How do we get a protein to hold a surface that is partly oily and partly polar? Our target, an LprI family lysozyme inhibitor from Enterobacteriaceae, offers helices with exposed hydrophobic side chains, bordered by charges and by loops with open backbone groups. A binder has to cover the oily part while replacing the hydrogen bonds that the polar parts make with water.

Here is the target: MRVMMMLLMLFSDLSYATDLECNKVQSSDQVYLCSKQSLEASDKKLNQEYRELLKSVSVQYSSHERLKDEFIKKIKISQRSWIDFRDKNCEVLSYQIDVGTHAYETSINLCKDKMTQERSKELGLILN

And here is our starting nanobody: EVQLVESGGGLVQAGGSLRLSCVASGITLGNRFMAWYRQPPGNERDWVATIVLDKTFYADSVKGRFTVSRDNAKNTLYLQMNSLEPEDTATYYCWDENKDIWGQGTLVTVSS

Co-folded model of the target and the binder:
Amino acid sequence: MRVMMMLLMLFSDLSYATDLECNKVQSSDQVYLCSKQSLEASDKKLNQEYRELLKSVSVQYSSHERLKDEFIKKIKISQRSWIDFRDKNCEVLSYQIDVGTHAYETSINLCKDKMTQERSKELGLILN
Amino acid sequence: EVQLVESGGGLVQAGGSLRLSCVASGITLGNRFMAWYRQPPGNERDWVATIVLDKTFYADSVKGRFTVSRDNAKNTLYLQMNSLEPEDTATYYCWDENKDIWGQGTLVTVSS
């Protein structure tokens, strides 16, 4: 118990960047960690918006089964295509940065974060 | 050969402003991860600011006073320093973190 708690505290210092105030960045390493945190948050928000969209379509089209199924199918295909585009687009925008560095991962995270936030807004506009 | 050359340092009174330049050759700055560091006399290098893609990040001690930017047409990174304080006295370096390339530095001295 005490040994496991001591090991967790050591890993906590390295693993829990979420305790950082990302509006008070103090080092270049914190830029990387905050970019990762921001992408995790925007991905979570996107997944929530996507699930809410599918639920709303199911409710609003409950008496139009054929149209409901077609609409949901189009939304799912659109989202899979968008994820693939996001990932590839961010590789293009980060191409001038050497892979395997925190600089590269920061660039990827910031690019994906921006696109993911914009996509969440787009999904919110599909109904209403 | 990749080179970074800083300029624009000098002596300035407290409350004044300076703009530092870092001209890159042998690479295109583009969207690259670039940073400014400073080394106060007798101390270690401290991180000042970072630019990557269209995002900028600042050390708490300079936030609101300093602005990092770049002009890709001139292949130049800038650091605009306003409201300078004696504690800002340091040699300022630009850094390409990805290639681990430093400039030679430019000295900024802020007098009281």
């Amino acid at each position: 118990m005490r040994v496991m708690m001591m090991l967790l505290m050591l890993f906590s210092d390295l693993s829990y960047a979420t305790d950082l105030e990302c509006n008070k960045v103090q080092s270049s390493d914190q830029v990387y960690l905050c970019s990762k945190q921001s992408l995790e948050a925007s991905d979570k928000k996107l997944n929530q918006e996507y699930r809410e969209l599918l639920k709303s379509v199911s409710v609003q089209y409950s008496s139009h089964e054929r149209l409901k199924d077609e609409f949901i199918k189009k939304i799912k295909i659109s989202q899979r295509s968008w994820i693939d585009f996001r990932d590839k687009n961010c590789e293009v925008l980060s191409y001038q940065i050497d892979v395997g560095t925190h600089a590269y991962e920061t660039s990827i995270n910031l690019c994906k974060d921006k696109m993911t936030q914009e996509r969440s807004k787009e999904l919110g506009l599909i109904l209403n | 050969e990749v080179q970074l050359v800083e300029s624009g340092g000098g002596l300035v009174q407290a409350g004044g402003s300076l703009r530092l330049s870092c001209v890159a050759s042998g690479i295109t700055l583009g969207n690259r991860f670039m940073a400014w560091y400073r080394q106060p006399p007798g101390n270690e290098r401290d991180w000042v600011a970072t630019i990557v893609l269209d995002k900028t990040f600042y050390a708490d001690s300079v936030k609101g006073r300093f602005t990092v930017s770049r002009d890709n047409a001139k292949n130049t990174l800038y650091l605009q320093m306003n409201s300078l304080e004696p504690e800002d006295t340091a040699t300022y370096y630009c850094w390409d973190e990805n290639k681990d390339i430093w400039g030679q530095g430019t000295l900024v001295t802020v007098s009281s």

Every structure and binding effect we will discuss comes from computation rather than measurement. Residues are numbered sequentially along each chain, without an antibody numbering scheme. Mutations are always in the binder, and each design is compared with its parent, the best sequence so far.

At the outset, the binder's CDR2 lies against the target helix bearing Ser107, Leu110 and Lys114. Framework Trp47 covers target Val25 through Ser28 and Val31, while CDR1 and CDR3 reach the target loop containing Gln96, Ile97 and Asp98.

## Design 1

Of the parent and the variant with Val52→Thr and Ala59→Asp, the better predicted binder is the parent. There, Val52 rests against target Ser107, and Ala59 grazes target Val25. The variant cannot be placed reliably, so we have no new contacts to inspect. Added polarity at either spot may be costly.

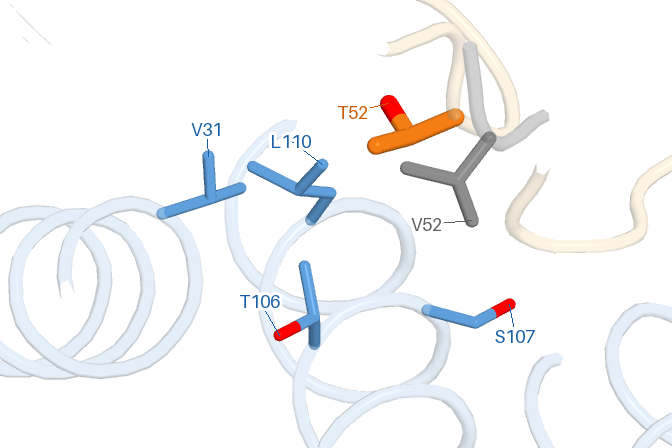
Val52→Thr, with the old side chain gray, the new one orange, and target Val31, Thr106, Ser107 and Leu110 blue. These views use one predicted model apiece and draw its polar contacts as dashes; a bond that most other predictions lack is treated as absent in the text.

## Design 2

Consider Asn31→Leu with Asn98→Asp, a pair predicted to improve binding. Binder Asn31 only skims the target, whereas leucine settles against target Leu93, a plausible hydrophobic gain. Binder Asp98 keeps the asparagine's hydrogen bonds to target Thr101 and the backbone of target Asp98. It also brings two negative charges together, so its contacts suggest no advantage. We carry both mutations forward.

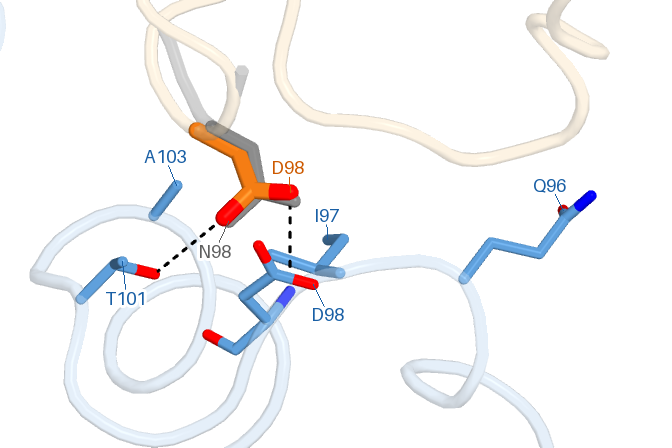
Asn98→Asp beside target Gln96, Ile97, Asp98, Thr101 and Ala103.

## Design 3

With Thr28→Ile and Leu31→Asn, modelled binding comes out about equal to the parent's. Either side chain at position 28 just brushes target Gln96, and restoring Asn31 loosens the contact with target Leu93. That hints that the leucine contributes little, unless Ile28 compensates. The parent stays.

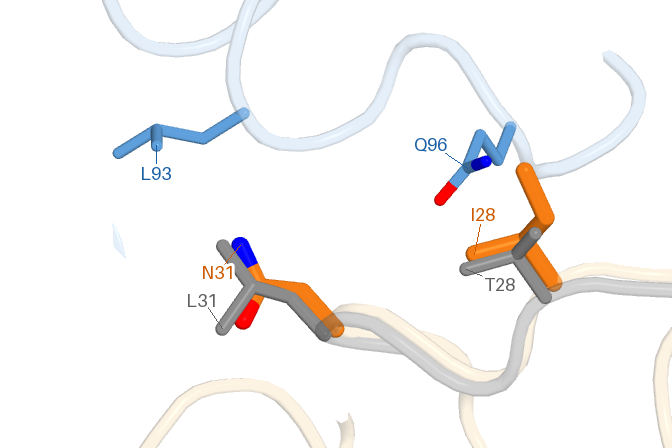
Leu31→Asn and Thr28→Ile with target Leu93 and Gln96.

## Design 4

Next we assess Ala35→Ser with Glu97→Asn, and the computed verdict is that they are inconsequential. Position 35 has no lasting contact either way. Glu97 hydrogen-bonds to the backbone of target Ala103, while the shorter asparagine hardly reaches that residue or target Ser28. The bond seems dispensable, and we keep the parent.

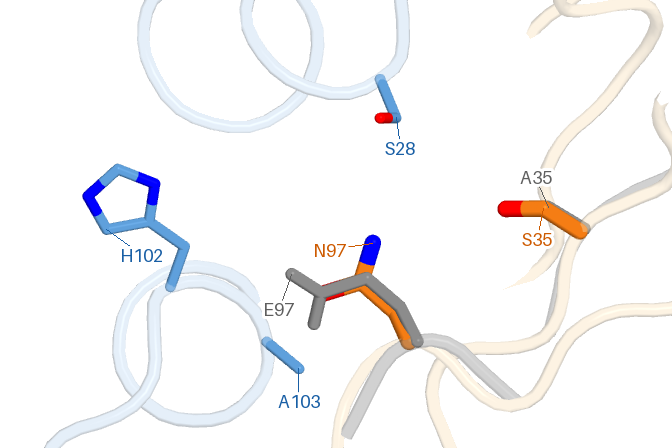
Glu97→Asn and Ala35→Ser with target Ser28, His102 and Ala103.

## Design 5

Now it is Arg32→Thr and Phe33→Ser under evaluation, and the result is a looser predicted binder than the parent. Arg32 hydrogen-bonds to the backbone of target Gln96, and Phe33 covers target Ser28, Val31, Ala103 and Thr106. Two small hydroxyl side chains may leave that surface poorly covered, though the variant gives no dependable structure to check.

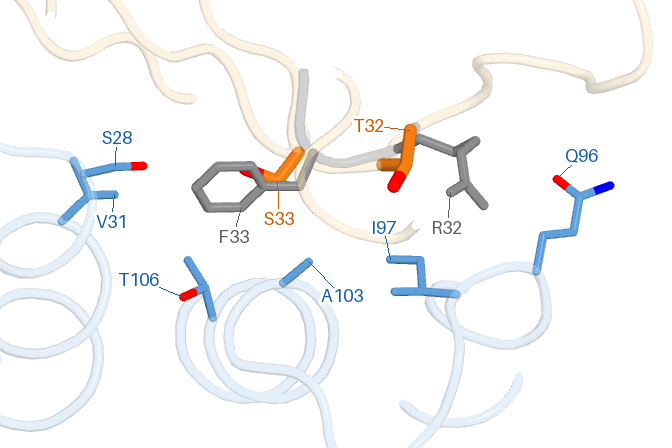
Phe33→Ser and Arg32→Thr with target Ser28, Val31, Gln96, Ile97, Ala103 and Thr106.

## Design 6

Between the parent and the variant with Leu53→Phe and Lys55→Asp, the prediction favors the parent by far. Leu53 fits against target Ser107, Leu110 and Cys111, and Lys55 lies along that same Leu110. How the variant sits is uncertain. Aspartate lacks lysine's long hydrocarbon stem and reverses its charge, which could hurt, but we cannot separate that from the new ring's effect.

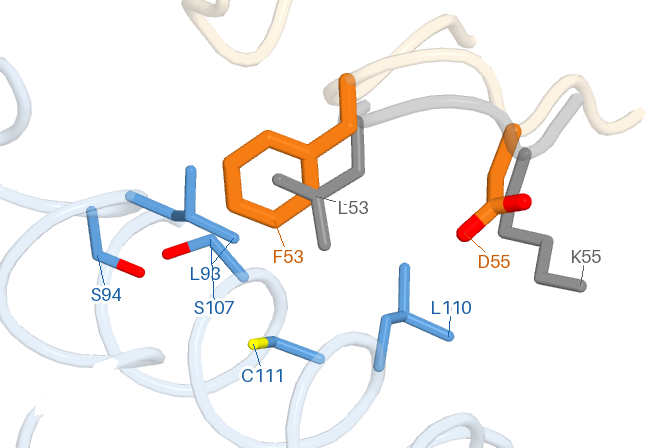
Leu53→Phe and Lys55→Asp with target Leu93, Ser107, Leu110 and Cys111.

## Design 7

Consider Tyr58→Glu with Ala59→Asn, which together are expected to improve binding. Position 58 goes from no steady contact to a glancing one with target Val25. Where Ala59 only grazes that valine, Asn59 lies against target Gln26 and hydrogen-bonds to its backbone. A neutral amide suits an exposed loop, and may explain the gain.

Elsewhere, binder Asp60 and Leu31 gain backbone hydrogen bonds to target Val25 and Gln96 respectively, and Leu53 reaches target Leu93. Phe33 loses target Val31, and Glu97 loses its bond to target Ala103. This design becomes the parent.

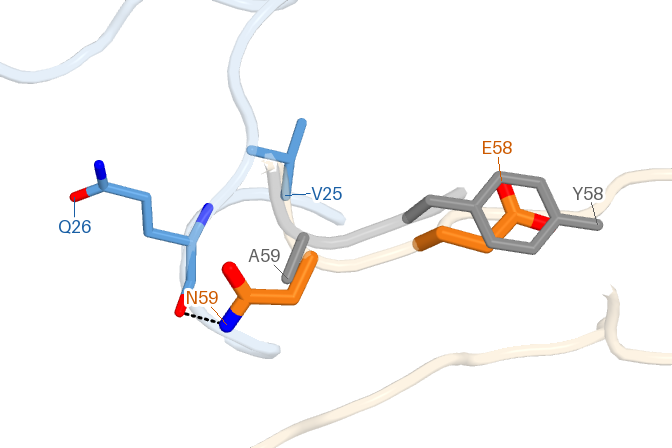
Ala59→Asn and Tyr58→Glu beside target Val25 and Gln26.

## Design 8

With Leu53→Gln and Lys55→Arg, predicted binding comes out level with the parent's. Glutamine gives up leucine's contacts with target Leu110 and Cys111, but hydrogen-bonds to target Ser107 and the backbone of target Leu93. Arginine stays on target Leu110 and adds a salt bridge to target Asp113. The new polar bonds may only repay the lost hydrophobic contact and the cost of shedding water. Neither mutation is kept.

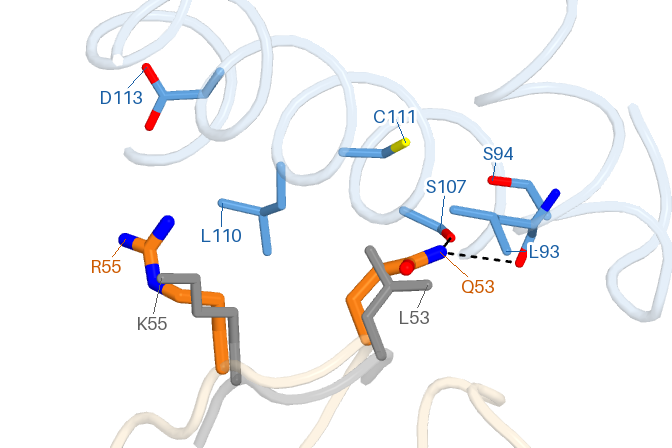
Leu53→Gln and Lys55→Arg with target Leu93, Ser107, Leu110, Cys111 and Asp113.

## Design 9

We assess Thr50→His with Leu53→Gln, and the computed verdict is strongly detrimental. Thr50 scarcely meets target Ser28, while histidine presses on both it and target Val31. Gln53 hydrogen-bonds to target Ser107 but abandons leucine's packing on target Leu93, Leu110 and Cys111. Without Arg55, that loss may go unpaid, although the histidine could also fit badly in this parent.

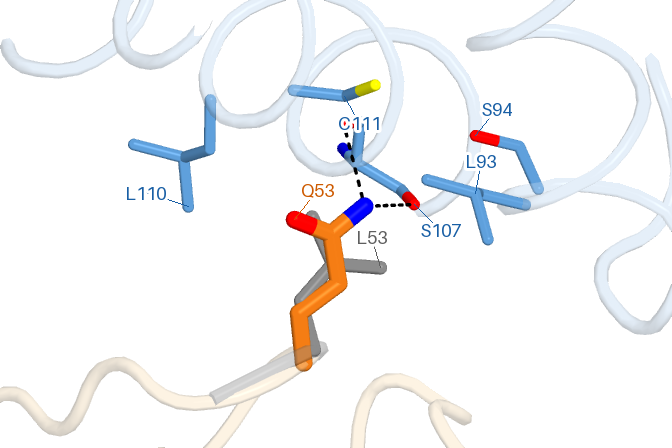
Leu53→Gln with target Leu93, Ser94, Ser107, Leu110 and Cys111.

## Design 10

Here it is Leu53→Ile and Glu97→Leu being tested, and the model gives a far looser binder than the parent. In the parent, Leu53 nestles among target Leu93, Ser107, Leu110 and Cys111, and Glu97 rests on target Ala103. No trustworthy arrangement emerges for the variant. Isoleucine's branch near the backbone might spoil the fit, or position 97 might need a polar residue.

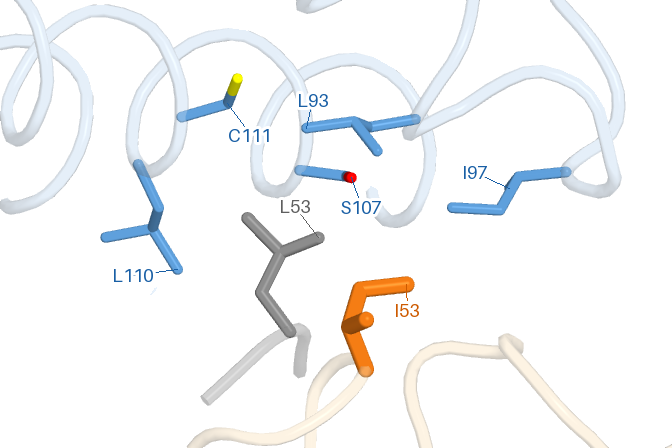
Leu53→Ile with target Leu93, Ile97, Ser107, Leu110 and Cys111.

## Design 11

Of the parent and the variant with Asn59→Ala and Lys99→Arg, the parent is expected to bind better. Arginine preserves lysine's salt bridge to target Asp98. Alanine, however, loses both the packing and the backbone hydrogen bond at target Gln26, making position 59 the likelier cause.

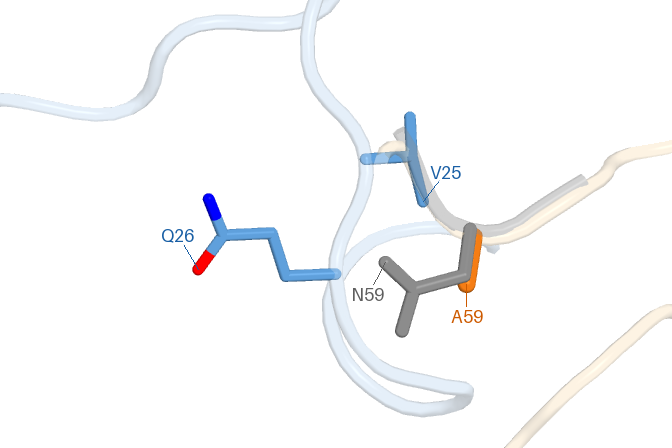
Asn59→Ala beside target Val25 and Gln26.

## Design 12

Consider Phe33→Pro with Thr50→His, a combination that improves computed binding. Phe33 touches target Ala103 and Thr106; proline touches target Ala103 and Ile97. His50 again reaches target Ser28 and Val31, a patch threonine hardly meets. Binder Tyr37 gains a hydrogen bond to target Ser28, and Val52 spreads onto target Thr106 and Leu110, while some contacts with target Gln96 and Leu93 disappear.

Remember that His50 is also part of the large predicted loss in design 9. Perhaps removing the phenyl ring makes room for it, or perhaps keeping Leu53 is what matters. Both mutations join the parent.

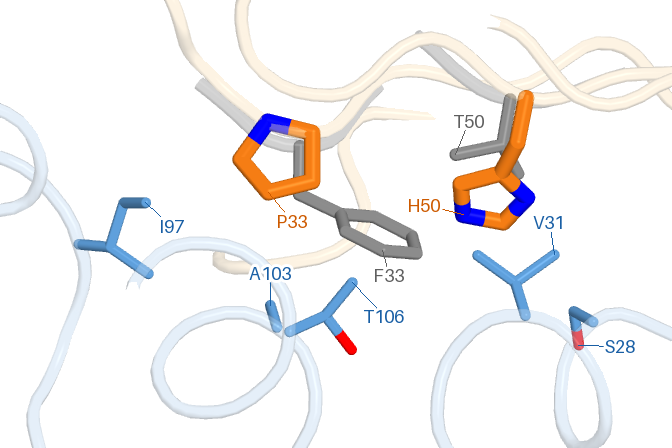
Phe33→Pro and Thr50→His with target Ser28, Val31, Ile97, Ala103 and Thr106.

## Design 13

With Leu31→Ser and Asp98→Asn, predicted binding comes out weaker than the parent's. Serine largely loses leucine's contact with target Leu93. Binder Asn98 keeps the packing and backbone hydrogen bond at target Asp98 while removing the like-charge pairing. We might blame the serine, but design 3 gives up Leu31 without evident cost, so position 98 is also a suspect.

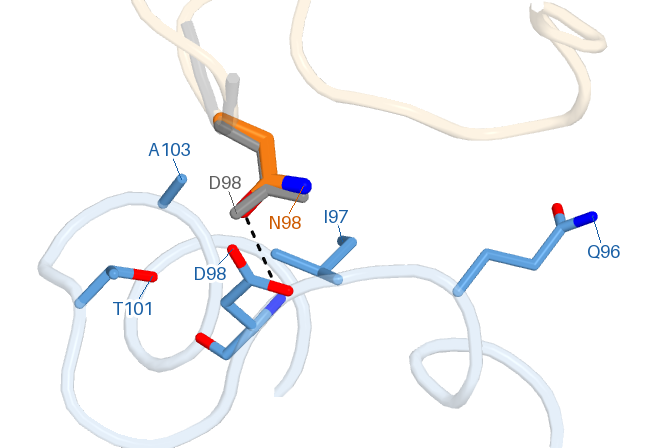
Asp98→Asn beside target Gln96, Ile97, Asp98, Thr101 and Ala103.

## Design 14

We assess Glu97→Asp with Asp98→Asn, and the predicted effect is detrimental. The shorter Asp97 nearly loses touch with target Ala103, while Asn98 holds the same loop contacts as aspartate. Both designs that restore Asn98 therefore fare worse. That points toward a preference for aspartate, though no design isolates it and the contacts do not explain it.

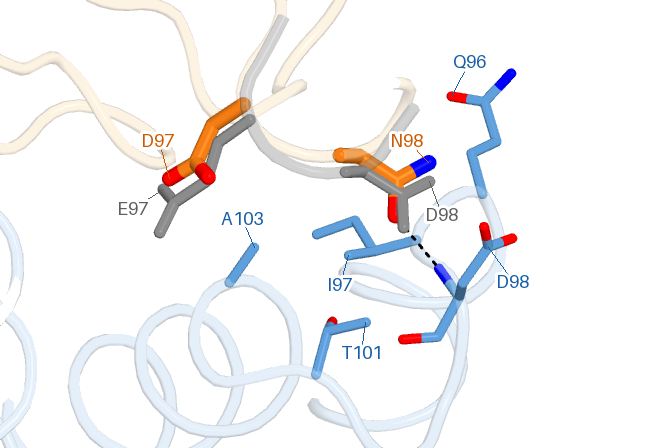
Asp98→Asn and Glu97→Asp with target Ile97, Asp98, Thr101 and Ala103.

## Design 15

This time it is Arg32→Ile and Leu53→Tyr under evaluation, and the variant is modelled to bind about as tightly as the parent. Isoleucine trades arginine's hydrogen bond for packing against target Gln96 and Ile97. Tyrosine retains leucine's contacts with target Leu110 and Cys111 and extends to target Lys114. So a ring can fit at position 53, at least in this setting. We stay with the parent.

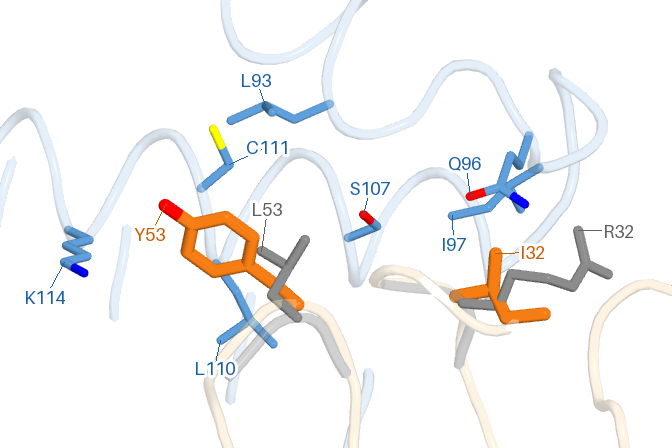
Leu53→Tyr and Arg32→Ile with target Gln96, Ile97, Leu110, Cys111 and Lys114.

## Design 16

Between the parent and the variant with Pro33→Lys and Val52→Ile, the parent is much the better predicted binder. Pro33 sits against target Ile97 and Ala103, and Val52 against target Thr106, Ser107 and Leu110. The variant finds no convincing placement. Burying a lysine charge or crowding the helix could each be responsible.

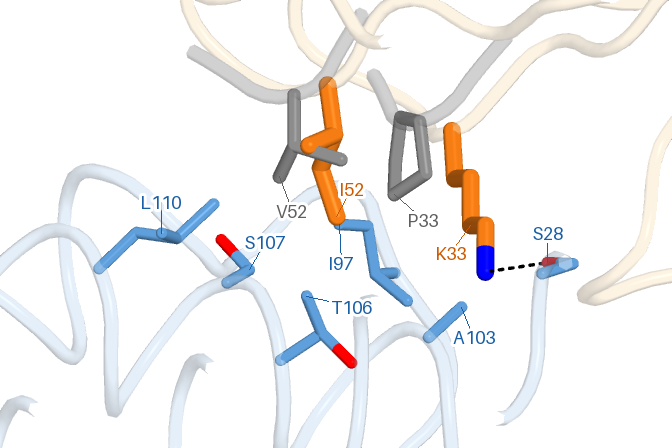
Val52→Ile and Pro33→Lys with target Ile97, Ala103, Thr106, Ser107 and Leu110.

## Design 17

Consider Pro33→Gly with Val52→Phe, which greatly worsens predicted binding. Glycine loses target Ala103 and only skims target Ile97. Phenylalanine keeps valine's partners and adds target Val31 and Ala103, so touching more residues is no guarantee of a gain. The ring may crowd the interface, or glycine may leave CDR1 too flexible.

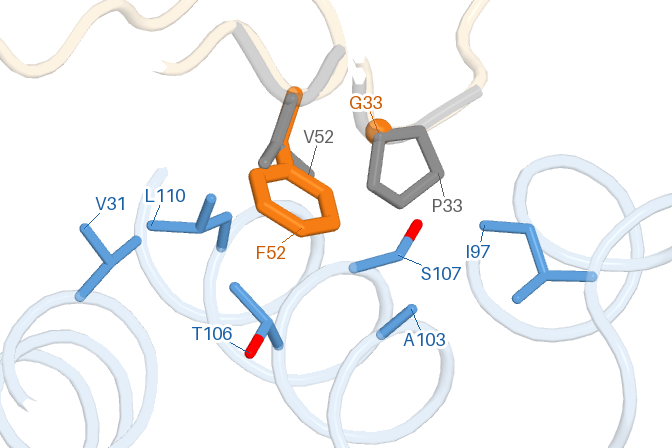
Val52→Phe and Pro33→Gly with target Val31, Ile97, Ala103, Thr106, Ser107 and Leu110.

## What this target wants

Our best sequence is design 12, predicted to bind far better than the start, with moderate confidence in its interface. It carries Asn31→Leu, Phe33→Pro, Thr50→His, Tyr58→Glu, Ala59→Asn and Asn98→Asp.

Here is its sequence: EVQLVESGGGLVQAGGSLRLSCVASGITLGLRPMAWYRQPPGNERDWVAHIVLDKTFENDSVKGRFTVSRDNAKNTLYLQMNSLEPEDTATYYCWDEDKDIWGQGTLVTVSS

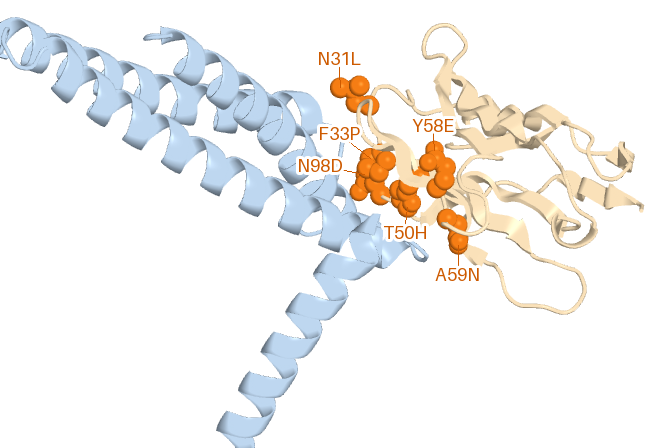
The final complex, with the target pale blue, the binder pale orange, and side chains that differ from the start as orange spheres.

Because the mutations come in pairs, preferences at single positions remain inferences. At the center, the predictions favor close, largely hydrophobic packing: compact Val52 and Leu53 against the helix around target Leu110, and Pro33 on target Ile97 and Ala103, paired with His50 over target Ser28 and Val31. Binder Trp47 and Phe57 add aromatic cover, though neither is varied.

Around that center, they favor polar groups that meet the target's backbone, with Asn59 at target Gln26 and, despite the like charge, binder Asp98 at target Asp98. Long basic side chains suit binder positions 55 and 99, and the unvaried Asp54 pairs with target Lys114.

The predictions argue against designs that enlarge Val52 or make it polar, put serine, glycine or lysine at binder position 33, or place aspartate at 55 or 59. They also favor keeping the hydrophobic contact at position 53 unless another interaction can make up for its loss.